Mutating a nanobody against Hfq

The target is the host factor Hfq from Caballeronia hypogeia.

Target sequence: MNQSYADIQSEFLRTLVEKQTPIWVFLVNGIKLTGVVASFDQYVLSIHSPSGTQIVYKNAVSTVIEQHIRPGRNTPR

Starting nanobody, numbered sequentially along the chain: QVQLVESGGGLVQAGGSLRLSCGASGTDEILFPMGWYRQASGKQRELVASIFDSGTTVYADSVKGRFTISRDNAKNTVYLQMNSLKPEDTAVYYCKALNYLDDEWYQYWGQGTQVTVSS

Modelled complex:
């Protein structure tokens, strides 16, 4: 793949890791996962969730969506 | 109600060390990940280090090899050991934690603690 402009996938994933923000990962088989991306490489994502740590293969992913996080009670701004 | 309380900030000479602590109270839940962000004057808040309940850690490139994050899951407490401090590390350091309850993600921030590194 080209792009002298940016690797859109890698930039998006890097931002998710830097923000430590929860995501939804929709798999091509219809399964939806939630968790936080700890790391990634060319082939996989490492997703940490309440159910444990998962390696998710990129070729099984349909969509990755950043979740909106609710502020906790008494969270400072 | 959940509260994050930071401690350990202060003034230190370049090359020195500080240890930050962040304890969570008001919940029996294990929060994950827990971690540290910092914000220097006039800059955006940035990740410094994060640790998951599994022990997996994430570090910003700028602090790798100098900072070490650790946690005590039984106490919902994280520690940041900061060695070889540089003036560029000067910032307000904030503790952050996430929790997943009833199919919702919640985030919590501490009030922040100032770290100042003099040359």
């Amino acid at each position: 793949m080209n792009q002298s402009y940016a690797d859109i996938q890698s930039e998006f994933l890097r931002t998710l890791v830097e923000k430590q923000t929860p995501i939804w990962v929709f798999l091509v088989n219809g399964i939806k996962l939630t968790g936080v991306v700890a790391s990634f490489d060319q082939y996989v994502l490492s997703i940490h969730s309440p159910s444990g740590t998962q390696i998710v293969y990129k070729n099984a992913v349909s969509t990755v969506i950043e979740q909106h996080i609710r502020p906790g009670r008494n969270t400072p701004r | 109600q959940v509260q994050l309380v930071e401690s350990g900030g202060g003034l230190v000479q370049a090359g020195g060390s500080l240890r930050l602590s962040c304890g969570a109270s008001g919940t029996d839940e294990i929060l994950f990940p827990m971690g540290w962000y910092r914000q220097a004057s006039g800059k955006q808040r940035e990740l410094v280090a994060s640790i998951f309940d599994s022990g997996t850690t994430v570090y910003a490139d700028s602090v790798k090899g100098r900072f070490t994050i650790s946690r005590d899951n039984a106490k919902n407490t994280v520690y940041l050991q900061m060695n070889s401090l540089k003036p560029e590390d000067t910032a307000v350091y904030y503790c952050k934690a996430l929790n997943y309850l009833d199919d919702e993600w919640y985030q919590y921030w501490g009030q922040g603690t100032q770290v100042t590194v003099s040359s």

Every structure and every change in binding described here comes from prediction, not measurement.

The first candidate combines P33Y, V58Y, L98Y and W105K. In the binder, Pro33 of CDR1 grazes the target's Gln20 and Val36, Val58 of CDR2 rests on its Ala38, and Leu98 of CDR3 on its Pro22. Trp105, also in CDR3, lies against the target's Pro22, Gly35, Val36 and Pro50, and hydrogen-bonds to Thr34 and, backbone to backbone, Arg70. Carrying these mutations, the binder is predicted to bind far worse than the parent sequence, here the starting nanobody. No reliable pose emerges. A charged lysine seems a poor substitute for a broad indole ring, though the new tyrosines could also crowd the interface.

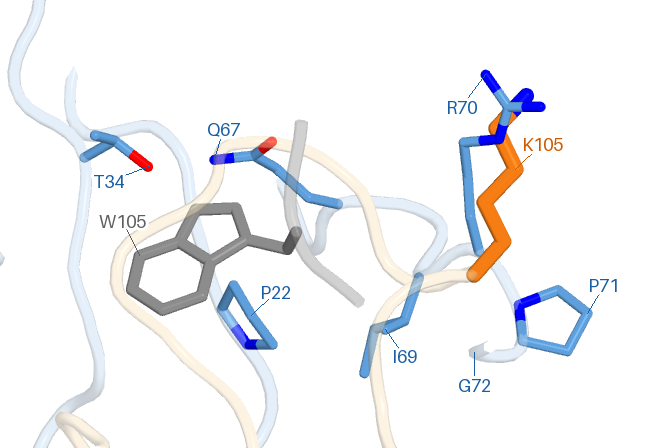
W105K laid onto the parent's pose near the target's Pro22, Thr34 and Arg70, with the old side chain gray, the new one orange and target residues blue. Here and below, any dashes link polar atoms that lie close in one sampled model; some don't hold up in repeat predictions, and the text doesn't count them.

Next come Y100W and D102G in CDR3. The binder's Tyr100 leans on the target's Thr34 and Pro50, while its Asp102 has no lasting contact. This variant's predicted binding parallels that of the parent sequence, which stays in place. Trp100 meets the same partners and Gly102 meets none, suggesting that either aromatic ring can cover this patch.

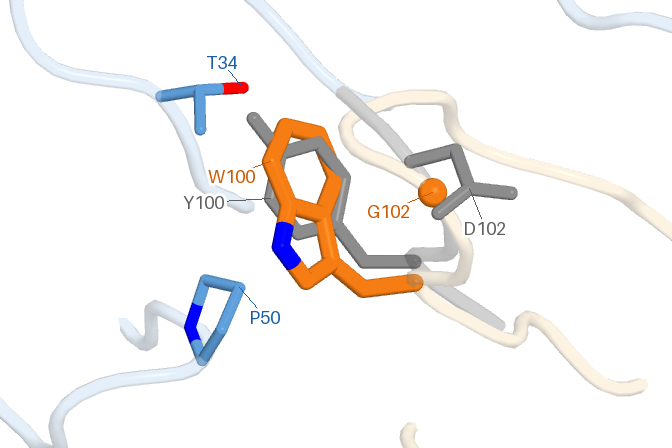
Y100W and D102G with the target's Thr34 and Pro50.

Another candidate brings F52A, V58N, Y100M and W105S. The binder's Phe52, in CDR2, covers the target's Val36, Ala38 and His48. Its Val58 touches Ala38, its Tyr100 touches Thr34 and Pro50, and its Trp105 spans Pro22 to Pro50. Owing to these mutations, the modelled complex weakens. Its pose is uncertain, plausibly because removing three aromatic rings strips away much of the nonpolar contact surface.

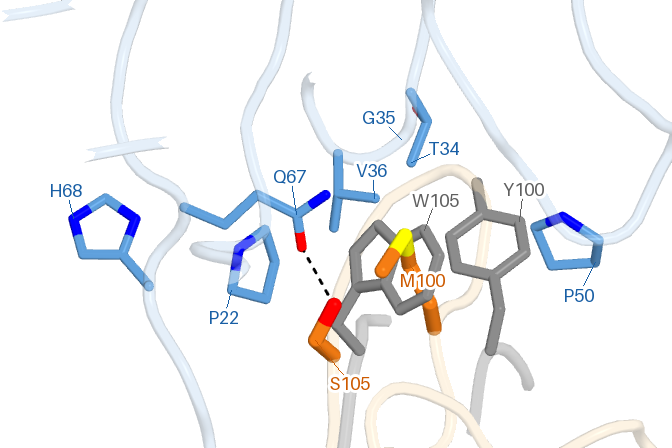
W105S and Y100M near the target's Pro22, Thr34, Val36 and Pro50.

S54D and Y106P alter CDR2 and CDR3. The binder's Ser54 only brushes the target's His48 and Thr53, and its Tyr106 lies against the target's Arg70. The predicted interface is worse than that of the parent sequence, and there is no dependable pose to inspect. Proline may constrain the backbone where its neighbors pair with the target, but the new aspartate could contribute too.

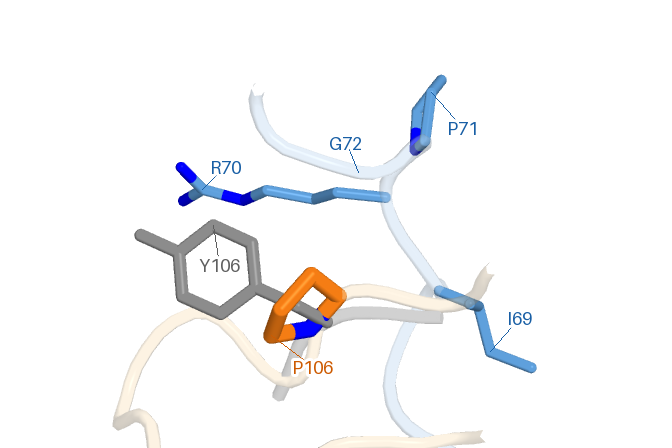
Y106P beside the target's Ile69 through Gly72.

W105Q and Q107L change those neighbors. The binder's Trp105 bonds to the backbone of the target's Arg70, alongside its ring contacts, and Gln107 touches the target's Ile69 while pairing with the backbone of Arg70 and Gly72. The computed result is much weaker binding, without a trustworthy pose. Both replacements could in principle keep the backbone bonds, so the missing indole is a reasonable suspect.

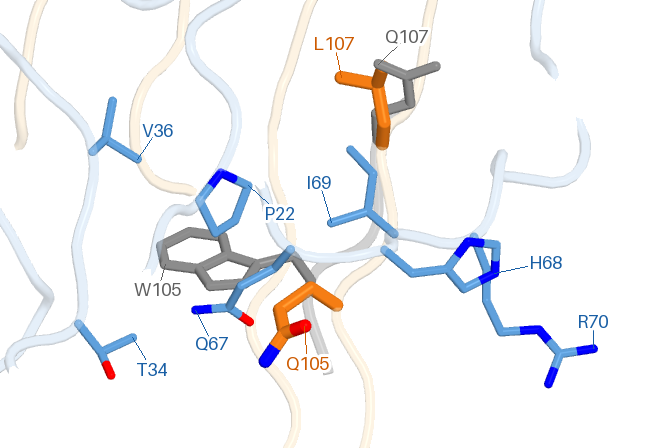
W105Q and Q107L near the target's Pro22, Thr34, Ile69 and Arg70.

The next candidate has D28T, P33L, Y100W and Q107R. The binder's Asp28, in CDR1, makes no stable contact, and Pro33 skims the target's Gln20 and Val36. Tyr100 sits on the target's Thr34 and Pro50, and Gln107 runs along its Ile69, Arg70 and Gly72. With these mutations, the binder is predicted to bind far better, and it becomes the parent sequence.

Leu33 now presses on the target's Gln20, Thr28 stays free, Trp100 keeps the tyrosine's partners, and Arg107 keeps the backbone bonds but leaves Ile69. The binder's Trp105 loses the target's Gly35 and gains a hydrogen bond to Gln67, while its Phe32 reaches Val36 and its Gln3 reaches Asn74. A snugger overall fit may explain the gain, though no single mutation can be credited.

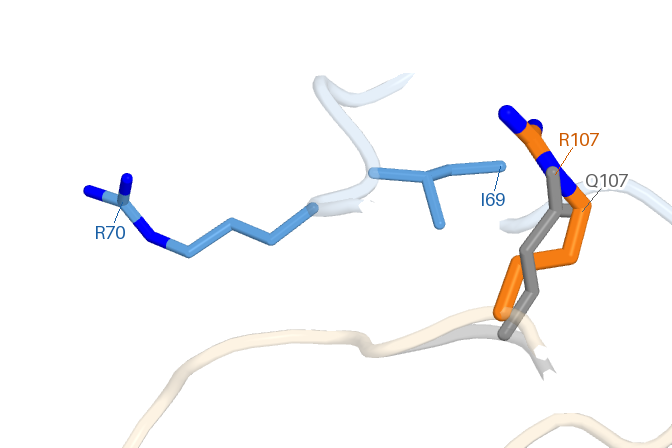
Q107R with the target's Ile69 and Arg70.

F52I and Y106F follow. The binder's Phe52 covers the target's Val36, Ala38 and His48, and its Tyr106 lies on Arg70. The variant is predicted to underperform the parent sequence. Ile52 retains only His48, Phe106 just grazes Ile69 and Arg70, and the binder's Glu104 stops packing against Arg70. Isoleucine probably cannot span the surface that a flat ring covers, though the lost hydroxyl at 106 may matter too.

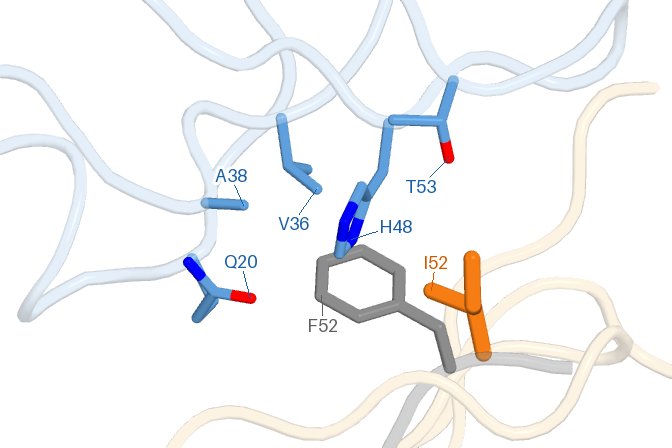
F52I near the target's Val36, Ala38 and His48.

S50T and F52I are then paired within CDR2. The binder's Ser50 touches and hydrogen-bonds to the target's Gln20, while Phe52 lies across its Val36, Ala38 and His48. With this pair, the modelled complex weakens. Thr50 preserves the serine's contacts, but Ile52 again holds only His48. The same loss in two different pairings suggests that the ring at 52 matters.

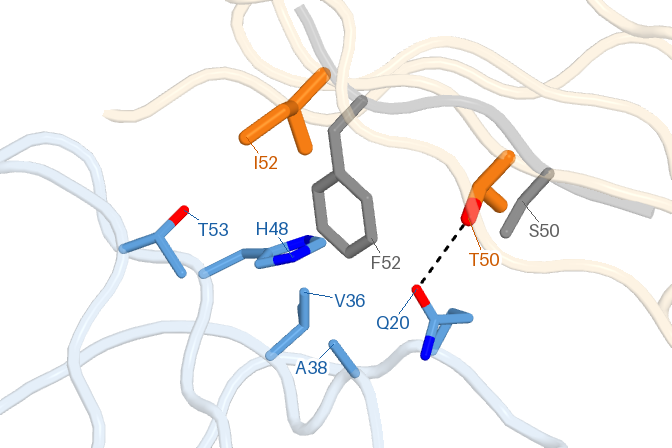
F52I and S50T with the target's Gln20, Val36, Ala38 and His48.

V58K and L98S replace two aliphatic binder residues, Val58 on the target's Ala38 and Leu98 on its Pro22. The interface is predicted to be far worse than the parent's. Lys58 hydrogen-bonds to the backbone of the target's Val17 and Glu18, and Ser98 makes no steady contact. In the binder's framework, Tyr37 loses its bond to the target's Lys19, and Leu47 leaves Glu18 and Gln20. The new polar bonds apparently do not repay these losses.

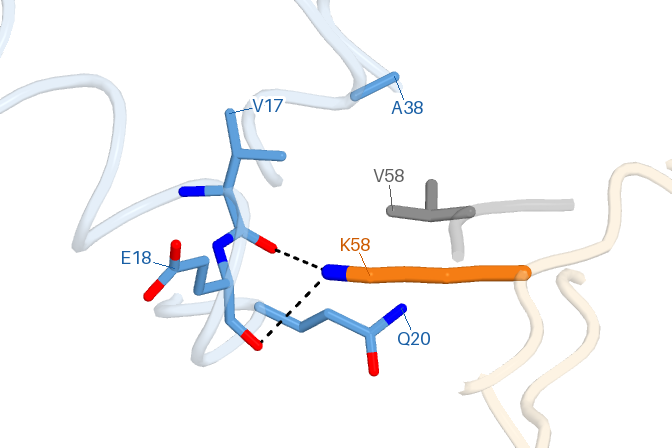
V58K near the target's Val17, Glu18, Gln20 and Ala38.

Next are F32I and W100M. The binder's Phe32, in CDR1, contacts the target's Val36, His48 and Ser49, and its Trp100 contacts Thr34 and Pro50. Computed binding is weaker. Met100 keeps the tryptophan's partners, whereas Ile32 touches only Pro50, and the binder's Trp105 loses its bond to the target's Gln67. Reduced coverage at 32 is a plausible cause, although methionine may also pack less well than a ring.

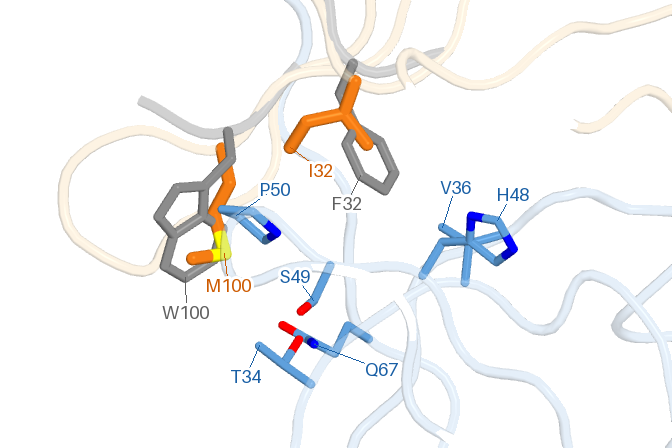
F32I and W100M with the target's Thr34, Val36, His48, Ser49 and Pro50.

N99Q and Y108W both fall in CDR3, where Asn99 has no persistent contact and Tyr108 rests on the target's Gly72. Carrying them, the binder is predicted to bind better, and this candidate becomes the parent sequence. Gln99 remains free and Trp108 stays on Gly72. The binder's Val58 picks up the target's Gln20 as Leu33 slips off it, and its Lys96 loses a bond to the backbone of Lys19. A larger ring may cover the exposed glycine backbone better, but the contacts do not clearly explain the gain.

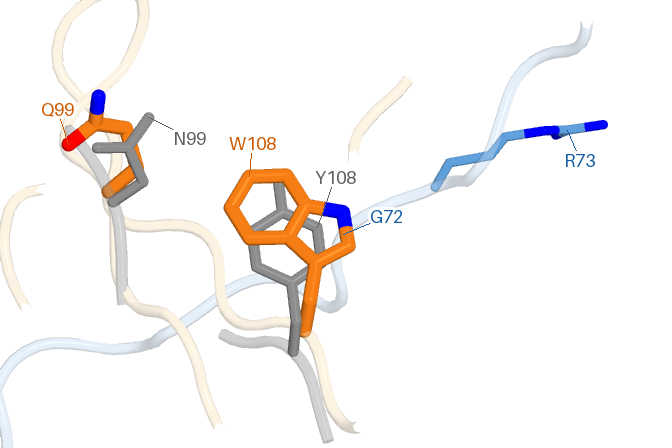
Y108W and N99Q with the target's Gly72 and Arg73.

Another candidate combines F52L, V58L, Y106F and R107P. The binder's Phe52 covers the target's Val36, Ala38 and His48, and its Val58 touches Gln20 and Ala38. Tyr106 lies on the target's Arg70, and Arg107, now touching Ile69, pairs with the backbone of Arg70 and Gly72. Predicted binding falls far short of the parent's. Leu52 keeps only His48, Leu58 only Gln20, and Phe106 nothing steady. Pro107 touches Ile69 but forms neither backbone bond. Proline has no amide hydrogen to donate, which likely compounds the lost packing.

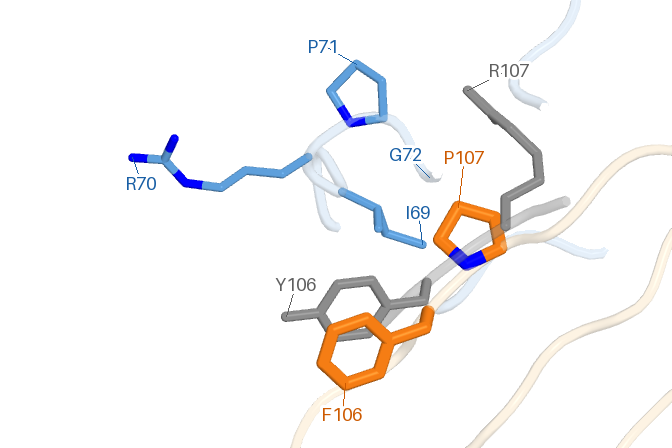
R107P and Y106F beside the target's Ile69 through Gly72.

L33F, S54E, V58A and L98I involve all three CDRs. The binder's Leu33 now only grazes the target's Gln20, and its Ser54 hydrogen-bonds to His48. Val58 contacts the target's Gln20 and Ala38, and Leu98 its Pro22. Owing to these mutations, the complex is expected to weaken. Phe33 reaches Gln20, Glu54 bonds to His48 and Thr53, and Ile98 keeps Pro22. Ala58, however, loses contact, and the binder's Phe52 leaves the target's Ala38. Uncovering that small nonpolar patch may outweigh the additions.

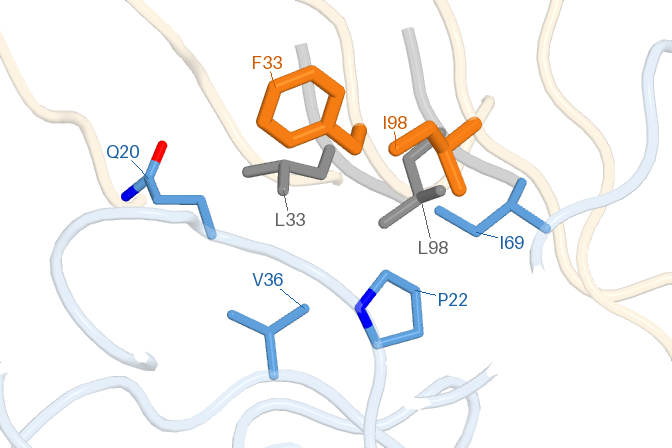
L98I and L33F near the target's Gln20, Pro22, Val36 and Ile69.

F32W and L98W enlarge two binder residues: Phe32, on the target's Val36, His48, Ser49 and Pro50, and Leu98, on its Pro22. The predicted interface is far worse than the parent's. Trp32 keeps the same partners and Trp98 adds Thr21 and Ile69, but CDR2 suffers. The binder's Ser50 stops packing on the target's Gln20, its Phe52 leaves Ala38, and its Ser54 loses the His48 bond. The extra bulk may prop the surfaces apart.

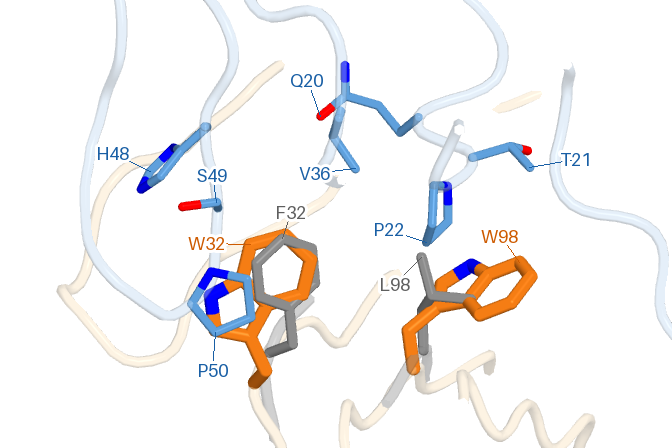
F32W and L98W with the target's Thr21, Pro22, Val36, His48 and Pro50.

E104D, W105I, Y106G and W108H rework CDR3. The binder's Glu104 forms a salt bridge with the target's Arg70, on which Tyr106 also rests, and Trp108 covers its Gly72. Trp105 contacts the target's Pro22 and Pro50 and bonds to Thr34, Gln67 and the Arg70 backbone. Computed binding is much weaker, and the pose shifts. Asp104 keeps the salt bridge, but Gly106 loses contact and His108 only skims Arg73 and Asn74. Ile105 stays near Pro22 and Thr34 and bonds to Gln67 through its backbone, while losing Pro50 and Arg70. The salt bridge seems unable to compensate for the smaller side chains.

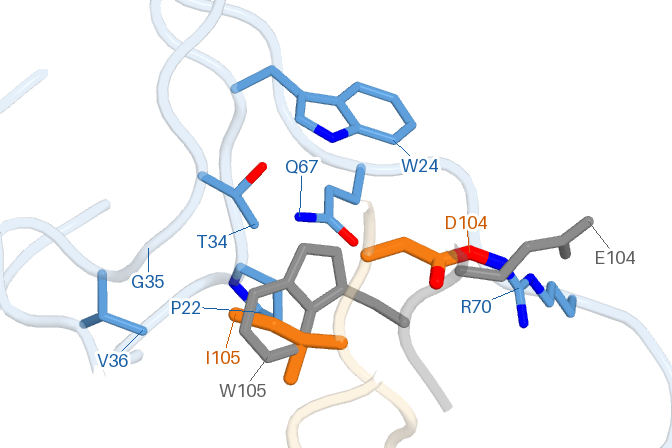
W105I and E104D near the target's Pro22, Trp24, Thr34, Gln67 and Arg70.

E104L and W105E change the binder's salt-bridge partner for the target's Arg70 and the ring that sits among its Pro22, Thr34, Pro50 and Gln67. With both, the binder is predicted to bind far worse than the parent sequence. Leu104 merely brushes the target's Arg73, and Glu105 keeps only Pro22. Losing the ion pair while placing a charge on a largely nonpolar patch probably costs on both sides.

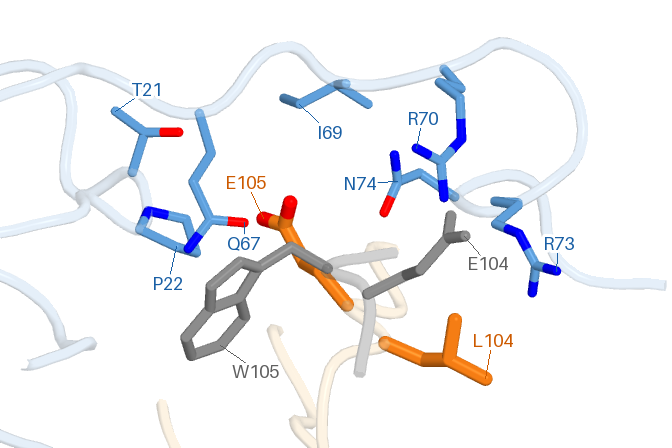
W105E and E104L near the target's Pro22, Gln67, Arg70 and Arg73.

Y106P and R107K replace the binder's Tyr106, on the target's Arg70, and its Arg107, which touches Ile69 and pairs with the backbone of Arg70 and Gly72. This variant is predicted to underperform the parent sequence. Lys107 preserves the arginine's contacts, while Pro106 only grazes Arg70 and Gly72. Since the backbone bonds at 107 survive, losing the tyrosine's packing is the likelier explanation.

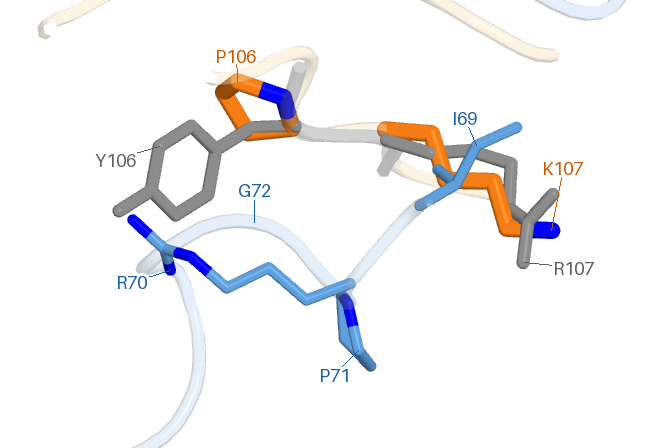
R107K and Y106P beside the target's Ile69 through Gly72.

The best design overall carries D28T, P33L, Y100W and Q107R together with N99Q and Y108W. It has a confidently modelled interface and is predicted to bind far better than the starting nanobody.

Final sequence: QVQLVESGGGLVQAGGSLRLSCGASGTTEILFLMGWYRQASGKQRELVASIFDSGTTVYADSVKGRFTISRDNAKNTVYLQMNSLKPEDTAVYYCKALQWLDDEWYRWWGQGTQVTVSS

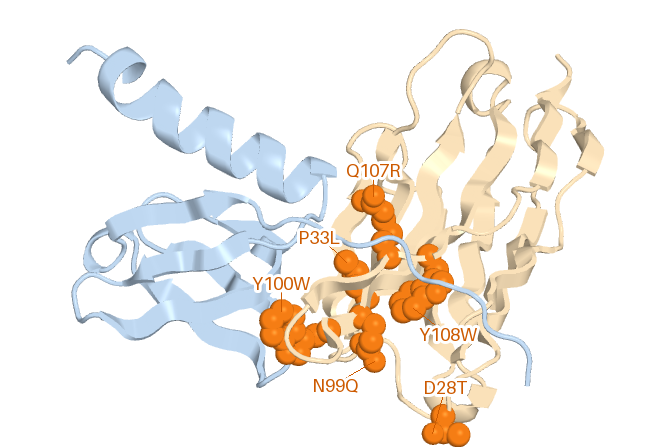
The final complex, with the target pale blue, the binder pale orange and the side chains that differ from the start as orange spheres.

For this target, the predictions favor a binder built around Trp105, whose indole packs among Hfq's Pro22, Thr34 and Pro50 and which also hydrogen-bonds to Thr34 and Gln67. Every candidate that replaces it fares worse, although always with other mutations present. The surrounding CDR3 is best left able to pair with the backbone of the target's Arg70 and Gly72, with an acidic residue at 104 and tyrosine at 106 against Arg70. The best design also has tryptophans at 100 and 108 and arginine at 107, whose individual contributions remain unresolved.

Elsewhere, the predictions favor phenylalanine at binder positions 32 and 52 over the target's Val36 and His48, medium-sized nonpolar side chains like Val58 and Leu98 against its Ala38 and Pro22, and a small hydroxyl at 50 for its Gln20. They disfavor proline at 106 or 107, aliphatic replacements for the phenylalanines, tryptophans at 32 and 98 together, and trading nonpolar packing for extra polar bonds.